An arginine, long and positively charged, stands out in a site made mostly of small or hydrophobic residues on neighbouring helices. It belongs to an ANTAR domain-containing protein from Streptomyces umbrinus, of which the target sequence may be a single domain. The binder is a nanobody, numbered sequentially along its chain and not by an antibody scheme.

Target: MPSREAQQLRRAMKSRPTIDMARGILMTACSCNPDDAWELLVAVSQNSNTKLHEVAEAVVATTTRQEPMPKKFQQHLATALAAGRRD

Starting nanobody: QVQLVESGGGLVQVGGSLRLSCVVSGSVDNLSVMGWYRQAPGKRREMVADIYQLGVEVYAGSVKGRFTISRDNAKKTSYLQMNNVKPEDTGVYYCRLKGNSDYWGQGTQVTVSS

Folding the sequences together gives this model.
């Protein structure tokens, strides 16, 4: 059976435009570089047990439909951002 | 020139509440992260709370559950609601704006008295 990581990669290739848009939104919203934005998306996806594409869609929706992210995603994003702080 | 102006500091009794405001003036390309930091006498400046453009809130463990950060992007303002304050919350509170550049306010004193 393919691993969870292998399944995520296949879905990411099919969902590239949404994931790229979500990365751009996170770069601006979190003041981070593209690699950081990718890592944030992956962390939220893994920790919430949610497909990467669905997390990316939620991020894009904050801009296109002015919808807040689900609370679960917000919590995991907050944890990932806190872990990356270097103050 | 970008300026951050804090207001709302002052004297508050233990267990009481206080609300700080920070207004950003000037031309700023990006309001990515607005935050509050504090410095007590003899201590290093520490993070209290950050709020990100997407509404994600990050708190220091010592204030989680007691303080709430919020922002109003239209007014370019962040707020720190301080509830159930403790003596260890005493210090100078600085607002921070992190975007393309990193900006700090002048600070506002908060003093918690018994």
């Amino acid at each position: 059976m393919p691993s969870r990581e292998a399944q995520q990669l296949r879905r990411a290739m099919k969902s590239r435009p949404t994931i790229d848009m979500a990365r751009g939104i996170l770069m601006t919203a979190c003041s981070c570089n593209p690699d950081d934005a990718w890592e944030l998306l992956v962390a939220v996806s893994q920790n919430s047990n949610t497909k990467l594409h669905e997390v990316a869609e939620a991020v894009v929706a904050t801009t296109t439909r002015q919808e807040p992210m689900p609370k679960k995603f917000q919590q995991h994003l907050a944890t990932a951002l806190a872990a990356g702080r270097r103050d | 020139q970008v300026q951050l102006v804090e207001s709302g500091g002052g004297l508050v009794q233990v267990g009481g509440s206080l609300r700080l405001s920070c207004v950003v003036s000037g031309s700023v390309d990006n309001l990515s992260v607005m935050g509050w930091y504090r410095q007590a006498p003899g201590k290093r400046r520490e993070m209290v709370a950050d709020i990100y453009q997407l509404g994600v809130e990050v708190y220091a463990g010592s204030v989680k559950g007691r303080f709430t950060i919020s922002r109003d992007n239209a007014k370019k303002t962040s707020y720190l609601q301080m509830n159930n304050v403790k003596p260890e919350d005493t210090g100078v509170y600085y607002c921070r704006l992190k975007g393309n550049s990193d900006y700090w306010g002048q600070g506002t004193q908060v003093t918690v008295s018994s």

All structures and binding changes here are computed, and none has been measured in a laboratory.

At the start, the nanobody's CDR1 lies along the target's Thr28 to Ser31, which CDR3 also reaches. CDR2 covers the helical surface, and the arginine, Arg85, meets both CDR2 and the framework. Every swap is made in the nanobody, and each variant is built on and compared with the incumbent, the best design so far.

Problem. Ser32 in CDR1 hydrogen-bonds to the target's Thr28 backbone and touches its Ser31. In CDR2, Tyr52 rests on the target's Cys30 and Leu81, and Val58 on its Ala78 and Ala82, while Arg96 in CDR3 sits near the like-charged Arg85. What happens with S32H, Y52M, V58W and R96Y?

Solution. The variant ranks worse and has no reliable bound pose. Tryptophan may be too bulky against the alanines, but any of the swaps could be responsible.

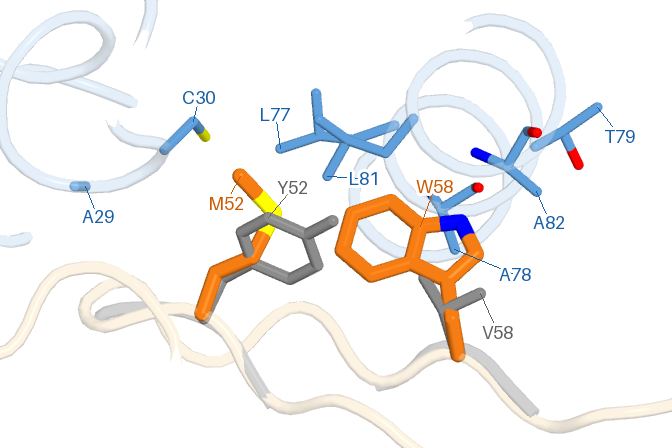
V58W and Y52M, laid onto the earlier design's pose near the target's Cys30, Ala78, Leu81 and Ala82, with old side chains gray, new ones orange and target residues blue. These views use one predicted model apiece and draw its polar contacts as dashes; a bond that most other predictions lack is treated as absent in the text.

Problem. Next to CDR1's Ser32 and its bond to the target's Thr28, CDR2's Gln53 lies against the target's Ala29, with a hydrogen bond between their backbones. How do S32G and Q53L fare?

Solution. This is expected to be a weaker binder, and its placement is uncertain. Both swaps remove polar side chains beside exposed target backbone, though their effects cannot be separated.

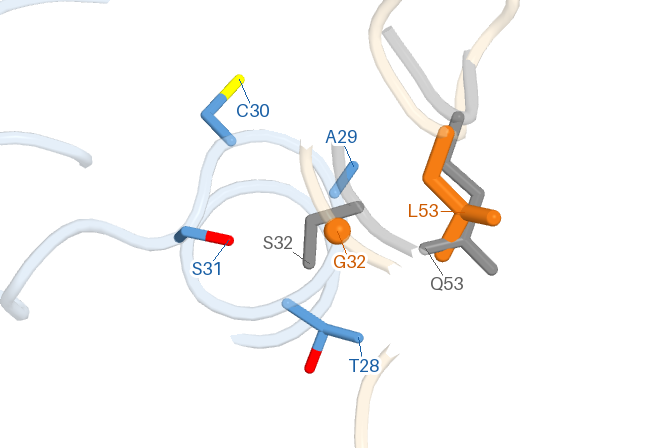
S32G and Q53L beside the target's Thr28 to Ser31.

Problem. Val56 in CDR2 nestles against the target's Leu77 and Ala78. What does V56Y do alone?

Solution. The modelled interaction gets weaker, and no trustworthy pose emerges. A compact valine suits this helix face, where a tyrosine ring probably lacks room.

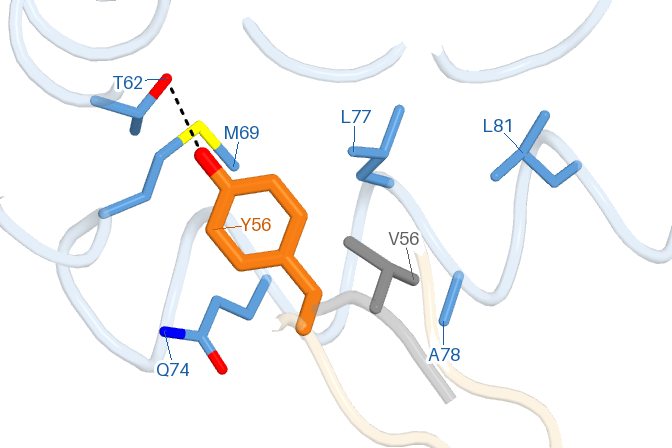
V56Y near the target's Gln74, Leu77 and Ala78.

Problem. Ser32 bonds to the target's Thr28, and CDR2's Leu54 touches the target's Ala29 and Thr62. In CDR3, Gly99 makes a backbone hydrogen bond with the target's Ser31, while Ser101 has no lasting partner. What follows from S32P, L54I, G99T and S101R?

Solution. The ranking is essentially unchanged, so the incumbent stays. Pro32 only grazes the target and Gln53 loses its backbone bond, but Ile54 adds the target's Met69 to its contacts. Thr99 keeps the bond to Ser31, and Arg101 finds no steady partner. Gains and losses may cancel.

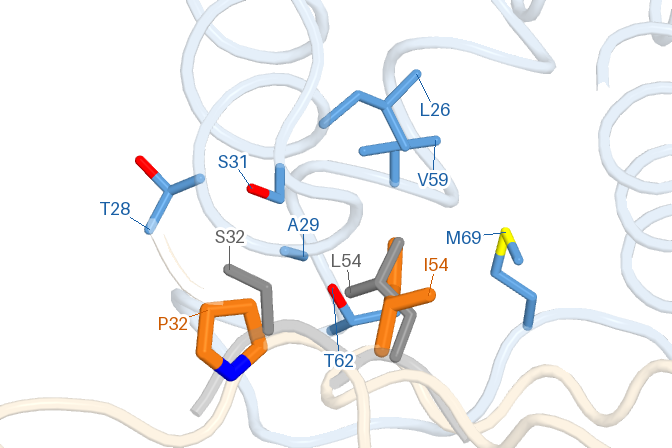
L54I and S32P with the target's Thr28, Ala29, Thr62 and Met69.

Problem. Ser32 bonds to the target's Thr28 backbone, and Val58 covers its Ala78 and Ala82. Do S32D and V58I help or hurt?

Solution. The variant is predicted to bind more weakly, with no dependable pose. Aspartate may be uncomfortable near backbone carbonyl oxygens, or isoleucine may fit the helix poorly.

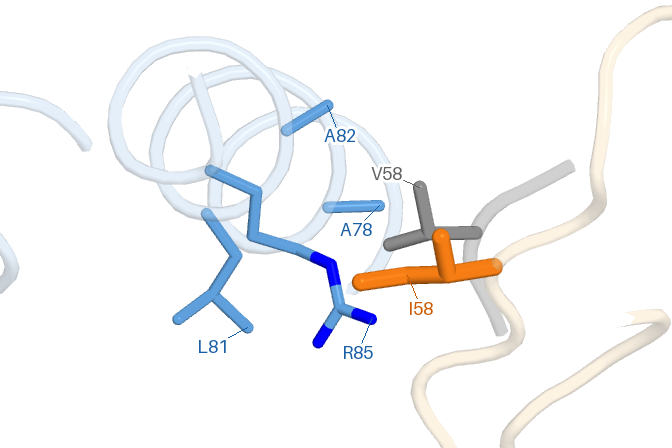
V58I near the target's Ala78, Leu81 and Ala82.

Problem. Asp50 in CDR2 forms a salt bridge with the target's Arg85, which Arg96 also approaches. Ser32 and Tyr52 touch the target's Thr28 and Cys30, respectively. What comes of S32N, D50N, Y52T and R96T?

Solution. It ranks worse, and the complex cannot be placed with confidence. The salt bridge and a large contact surface are removed with no obvious replacement, which may explain the drop.

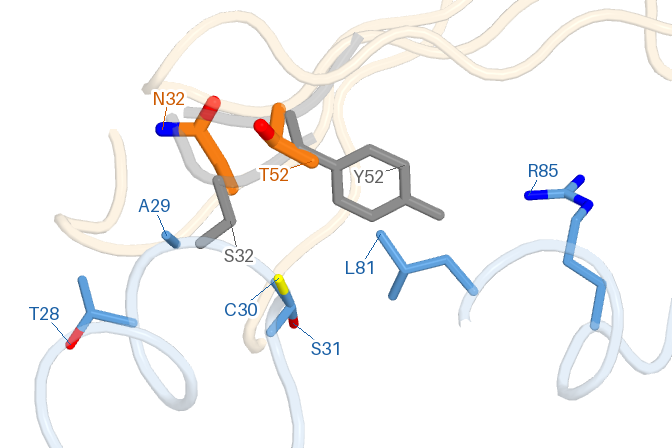
Y52T and S32N, laid onto the earlier design's pose near the target's Thr28, Cys30 and Leu81.

Problem. S32N and D50E alter the nanobody's links to the target's Thr28 and Arg85 while preserving polarity and charge. How does this pair compare?

Solution. A weaker binder is expected, again without a settled pose. Both side chains grow, so fit may matter more here than chemical resemblance.

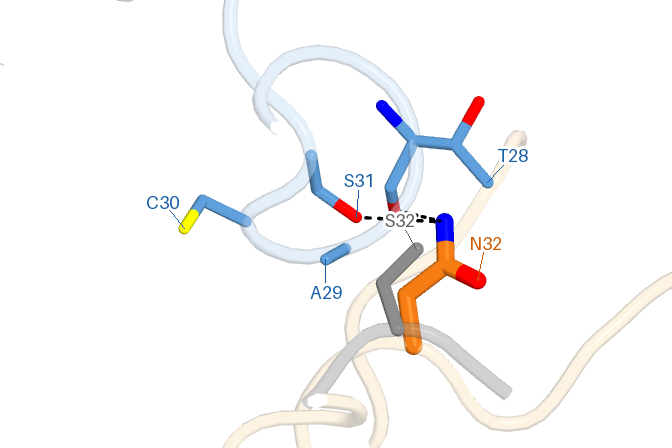
S32N beside the target's Thr28 to Ser31.

Problem. Tyr52 touches the target's Cys30 and Leu81, and Leu54 its Ala29 and Thr62. Gly55 brushes the target's Gln74, and Gly99 bonds to its Ser31. What do Y52L, L54M, G55S and G99D bring?

Solution. Predicted binding holds about level, and the swaps are not kept. Leu52 adds the target's Ala29, Met54 adds its Leu26 and Met69, Asp99 retains the backbone bond, and Ser55 has no steady contact. However, framework residues Tyr37 and Met47 let go of the target's Arg85, and Gln53 loses its backbone bond, perhaps offsetting the extra packing.

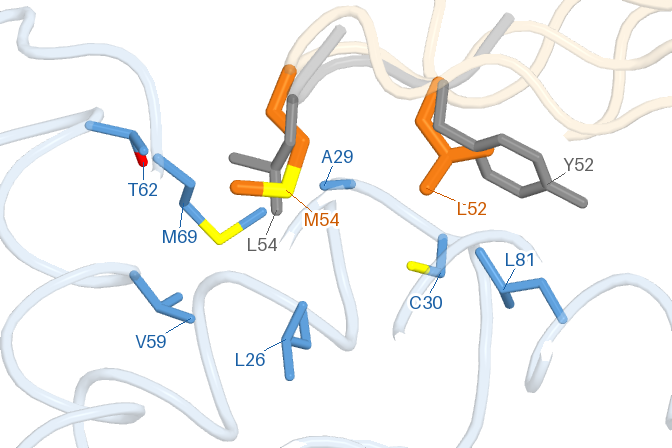
L54M and Y52L with the target's Leu26, Ala29, Cys30, Met69 and Leu81.

Problem. Asp50 attracts the target's Arg85, whereas Arg96 should repel it. What if D50S and R96Y remove both charges?

Solution. The modelled interaction gets weaker, with no credible pose to inspect. A small serine may leave the target's arginine with neither a countercharge nor much to lie against.

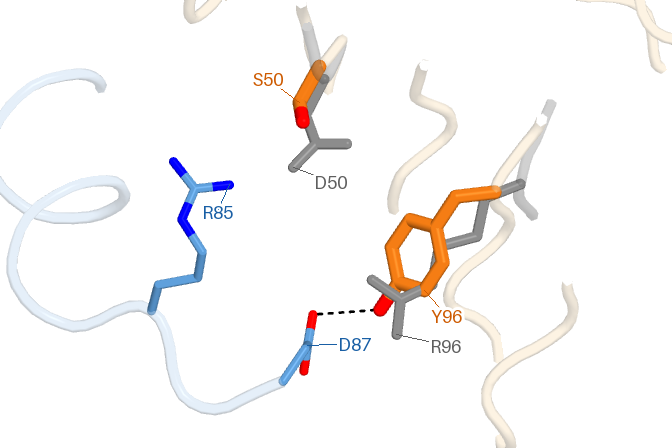
D50S and R96Y near the target's Arg85 and Asp87.

Problem. Tyr52 spans the target's Cys30 and Leu81, and Gly99 bonds to its Ser31. Where do Y52F and G99F leave the design?

Solution. It ranks about the same and does not displace the incumbent. Phe52 keeps its partners and reaches the target's Arg85, suggesting that the hydroxyl is dispensable. Ser32 gains a bond to the target's Ala29 backbone, but Phe99 only skims Ser31, and Tyr37 and Met47 lose Arg85.

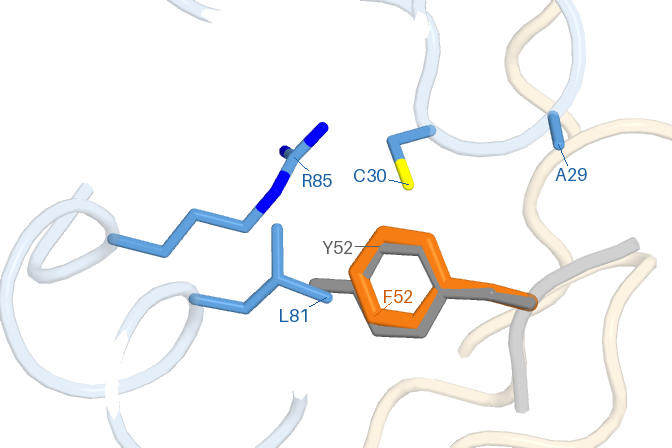
Y52F with the target's Cys30, Leu81 and Arg85.

Problem. In CDR2, Leu54 lies against the target's Ala29 and Thr62, and Gly55 lightly touches its Gln74. What is the effect of L54G and G55P?

Solution. Weaker binding is predicted, and the pose is unresolved. Glycine gives up a hydrophobic contact, while proline restricts the backbone and may distort the loop.

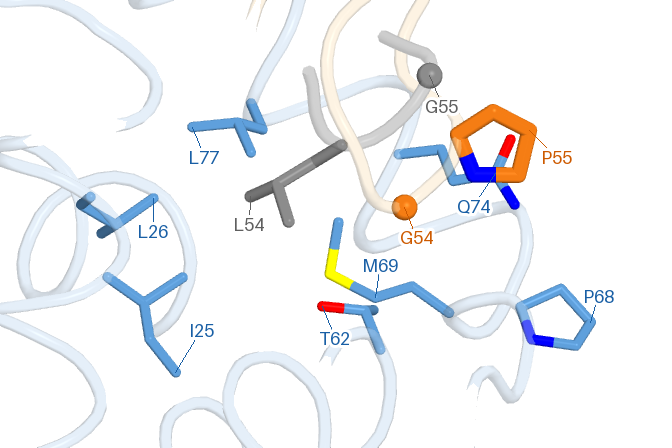
L54G and G55P near the target's Thr62, Met69 and Gln74.

Problem. Tyr52, Gln53, Val58 and Gly99 contact the target's Cys30, Ala29, Ala78 and Ser31, respectively. How does the combination Y52F, Q53N, V58A and G99D do?

Solution. This variant ranks worse and yields no reliable complex. Y52F and G99D have each appeared in a level variant, so suspicion falls on the shortened side chains at 53 and 58.

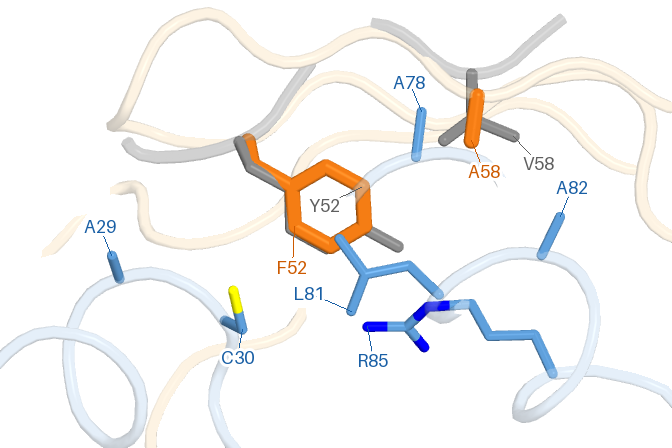
Y52F and V58A near the target's Cys30, Ala78, Leu81 and Ala82.

Problem. Ser32 and Gly99 both touch the target's Ser31, and Ser32 also bonds to its Thr28. What about S32N with G99Y?

Solution. It is expected to be a weaker binder, with an uncertain pose. Position 99 has already tolerated a ring, whereas every variant carrying Asn32 has fallen behind, making asparagine the likelier cause.

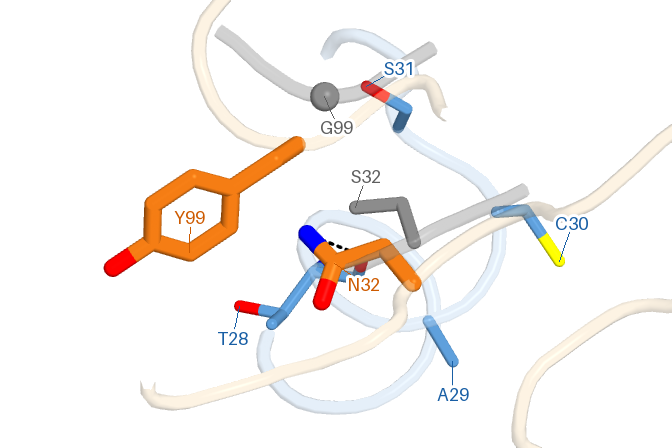
S32N and G99Y beside the target's Thr28 to Ser31.

Problem. CDR1's Val33 touches the target's Cys30. Tyr52, Leu54 and Val58 cover the target's Leu81, Ala29 and Ala78, among others. What do the aliphatic swaps V33I, Y52I, L54I and V58L produce?

Solution. The variant is predicted to bind more tightly and becomes the incumbent. Ile33 and Ile54 keep the old contacts, Ile52 holds the target's Leu81 but leaves Cys30, and Leu58 gains Leu81. Gln53 loses its backbone bond. Branched hydrophobic side chains plausibly fit this nonpolar surface better as a set, though no single swap can take the credit.

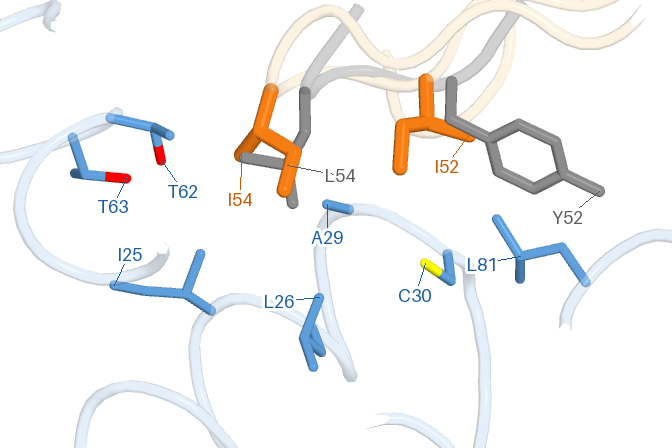
L54I and Y52I with the target's Ala29, Cys30, Thr62 and Leu81.

Problem. In the new incumbent, Ser32 still bonds to the target's Thr28, and Arg96 still sits near its Arg85. How do S32G and R96W compare?

Solution. The modelled interaction gets stronger, and both swaps are carried forward. Trp96 lies against the target's Arg85, probably replacing repulsion with a favorable contact between ring and cation. Gly32 makes only light contact and Gly99 loses its bond. Meanwhile Asn30 gains a hydrogen bond to the target's Ser31, Ile52 reaches its Cys30, and Gln53 recovers the bond to Ala29. S32G accompanied a loss earlier, so its value may depend on context.

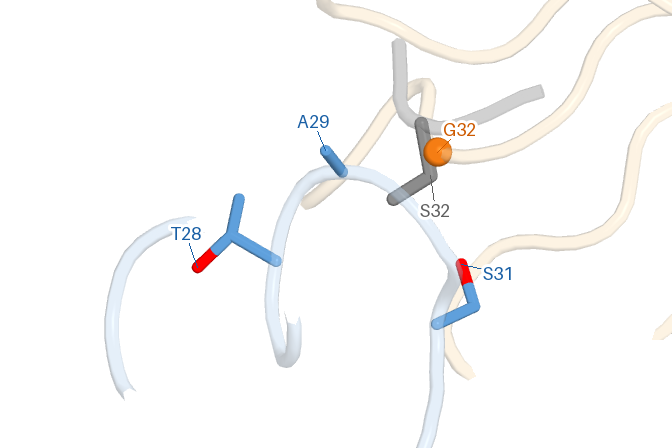
S32G beside the target's Thr28, Ala29 and Ser31.

Problem. Ile33 now touches the target's Cys30 and Arg85, and Ile52 its Cys30 and Leu81. Gln53 bonds to the target's Ala29, and Gly99 grazes its Ser31. What happens with the reversions I33V and I52Y, plus Q53L and G99T?

Solution. The variant ranks far worse and has no dependable pose. The reversions may undo the improved packing, but Q53L also appeared in an earlier loss and could share the blame.

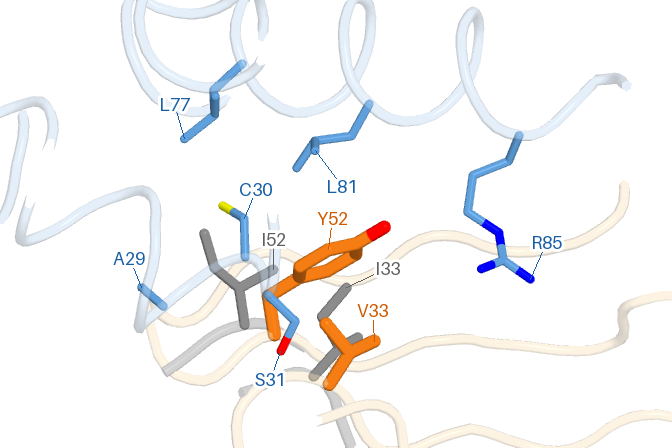
I52Y and I33V near the target's Cys30, Leu81 and Arg85.

Problem. Asp50 retains its salt bridge with the target's Arg85, and Ser101 has no steady contact. What is the result of D50W and S101R?

Solution. This is expected to be a stronger binder, and it takes over as the incumbent. Trp50 presses against the target's Arg85, although Leu58 slips off Leu81. A broad indole ring can shelter arginine's flat, charged end, which may outweigh the lost salt bridge. Arg101 stays unengaged, so tryptophan is the likelier contributor, though it is not tested alone.

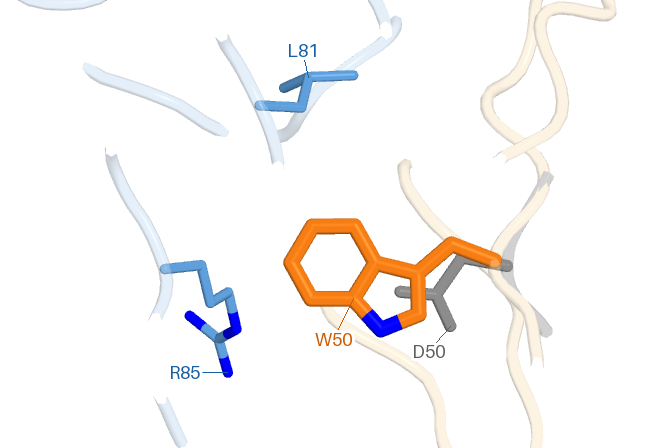
D50W with the target's Leu81 and Arg85.

Problem. The nanobody's Leu31, in CDR1, has no lasting contact with the target. Does L31I make a difference?

Solution. Tighter binding is predicted, and the swap is kept. Ile31 only brushes the target's Ser31, but neighbouring Gly32 gains a backbone hydrogen bond to that serine. The effect is probably indirect, through the shape of the loop.

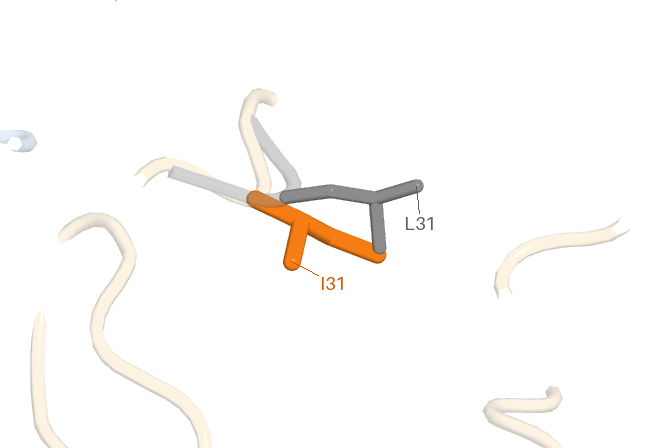
L31I, with no target residue close enough to be drawn.

Problem. Asn30 bonds to the target's Thr28 backbone and Ser31, and Gly32 also bonds to that serine. Gln53 lies on the target's Thr28 and Ala29, and Ile54 on its Ala29 and Thr62. How do N30H, G32L, Q53T and I54W fare?

Solution. The modelled interaction gets far weaker, and no convincing pose remains. Added bulk at 30, 32 and 54 could crowd this closely fitted stretch, but the cause cannot be assigned to one swap.

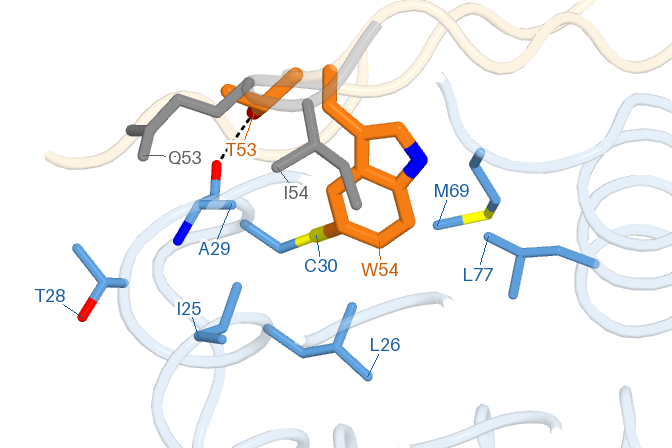
I54W and Q53T near the target's Leu26, Thr28, Ala29 and Met69.

The best design overall is the incumbent established by L31I. It carries L31I, S32G, V33I, D50W, Y52I, L54I, V58L, R96W and S101R, ranks far better than the start, and has a confidently predicted interface.

Final nanobody: QVQLVESGGGLVQVGGSLRLSCVVSGSVDNIGIMGWYRQAPGKRREMVAWIIQIGVELYAGSVKGRFTISRDNAKKTSYLQMNNVKPEDTGVYYCWLKGNRDYWGQGTQVTVSS

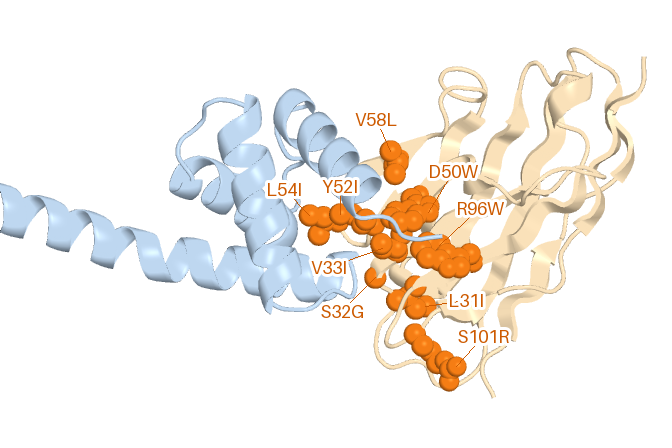
The whole final complex, with the target pale blue, the nanobody pale orange and the side chains that differ from the start as orange spheres.

Along the target's Thr28 to Ser31, the predictions favor hydrogen bonds from a closely fitted loop. The nanobody's Asn30 and Gly32 supply them, apparently helped by Ile31, with further backbone bonds from Gln53 and CDR3's Lys98. Over the nonpolar surface, the predictions favor medium aliphatic side chains: Ile33 and Ile52 on the target's Cys30, Ile54 on its Ala29 and Thr62, Val56 on its Leu77 and Ala78, and Leu58 on its Ala78 and Ala82. At the target's Arg85, they favor a broad surface to lie against, provided by Trp50 and Met47, with tryptophan also replacing the like charge at 96.

The clearest thing to avoid is tyrosine at 56. With less certainty, because the swaps came in groups, the predictions also disfavor His, Asp, Asn or Leu at 32, replacing Gln53, glycine or tryptophan at 54, and Ala, Ile or Trp at 58. The same caution applies to replacing Asp50 with another polar residue where a large ring could cover the target's arginine.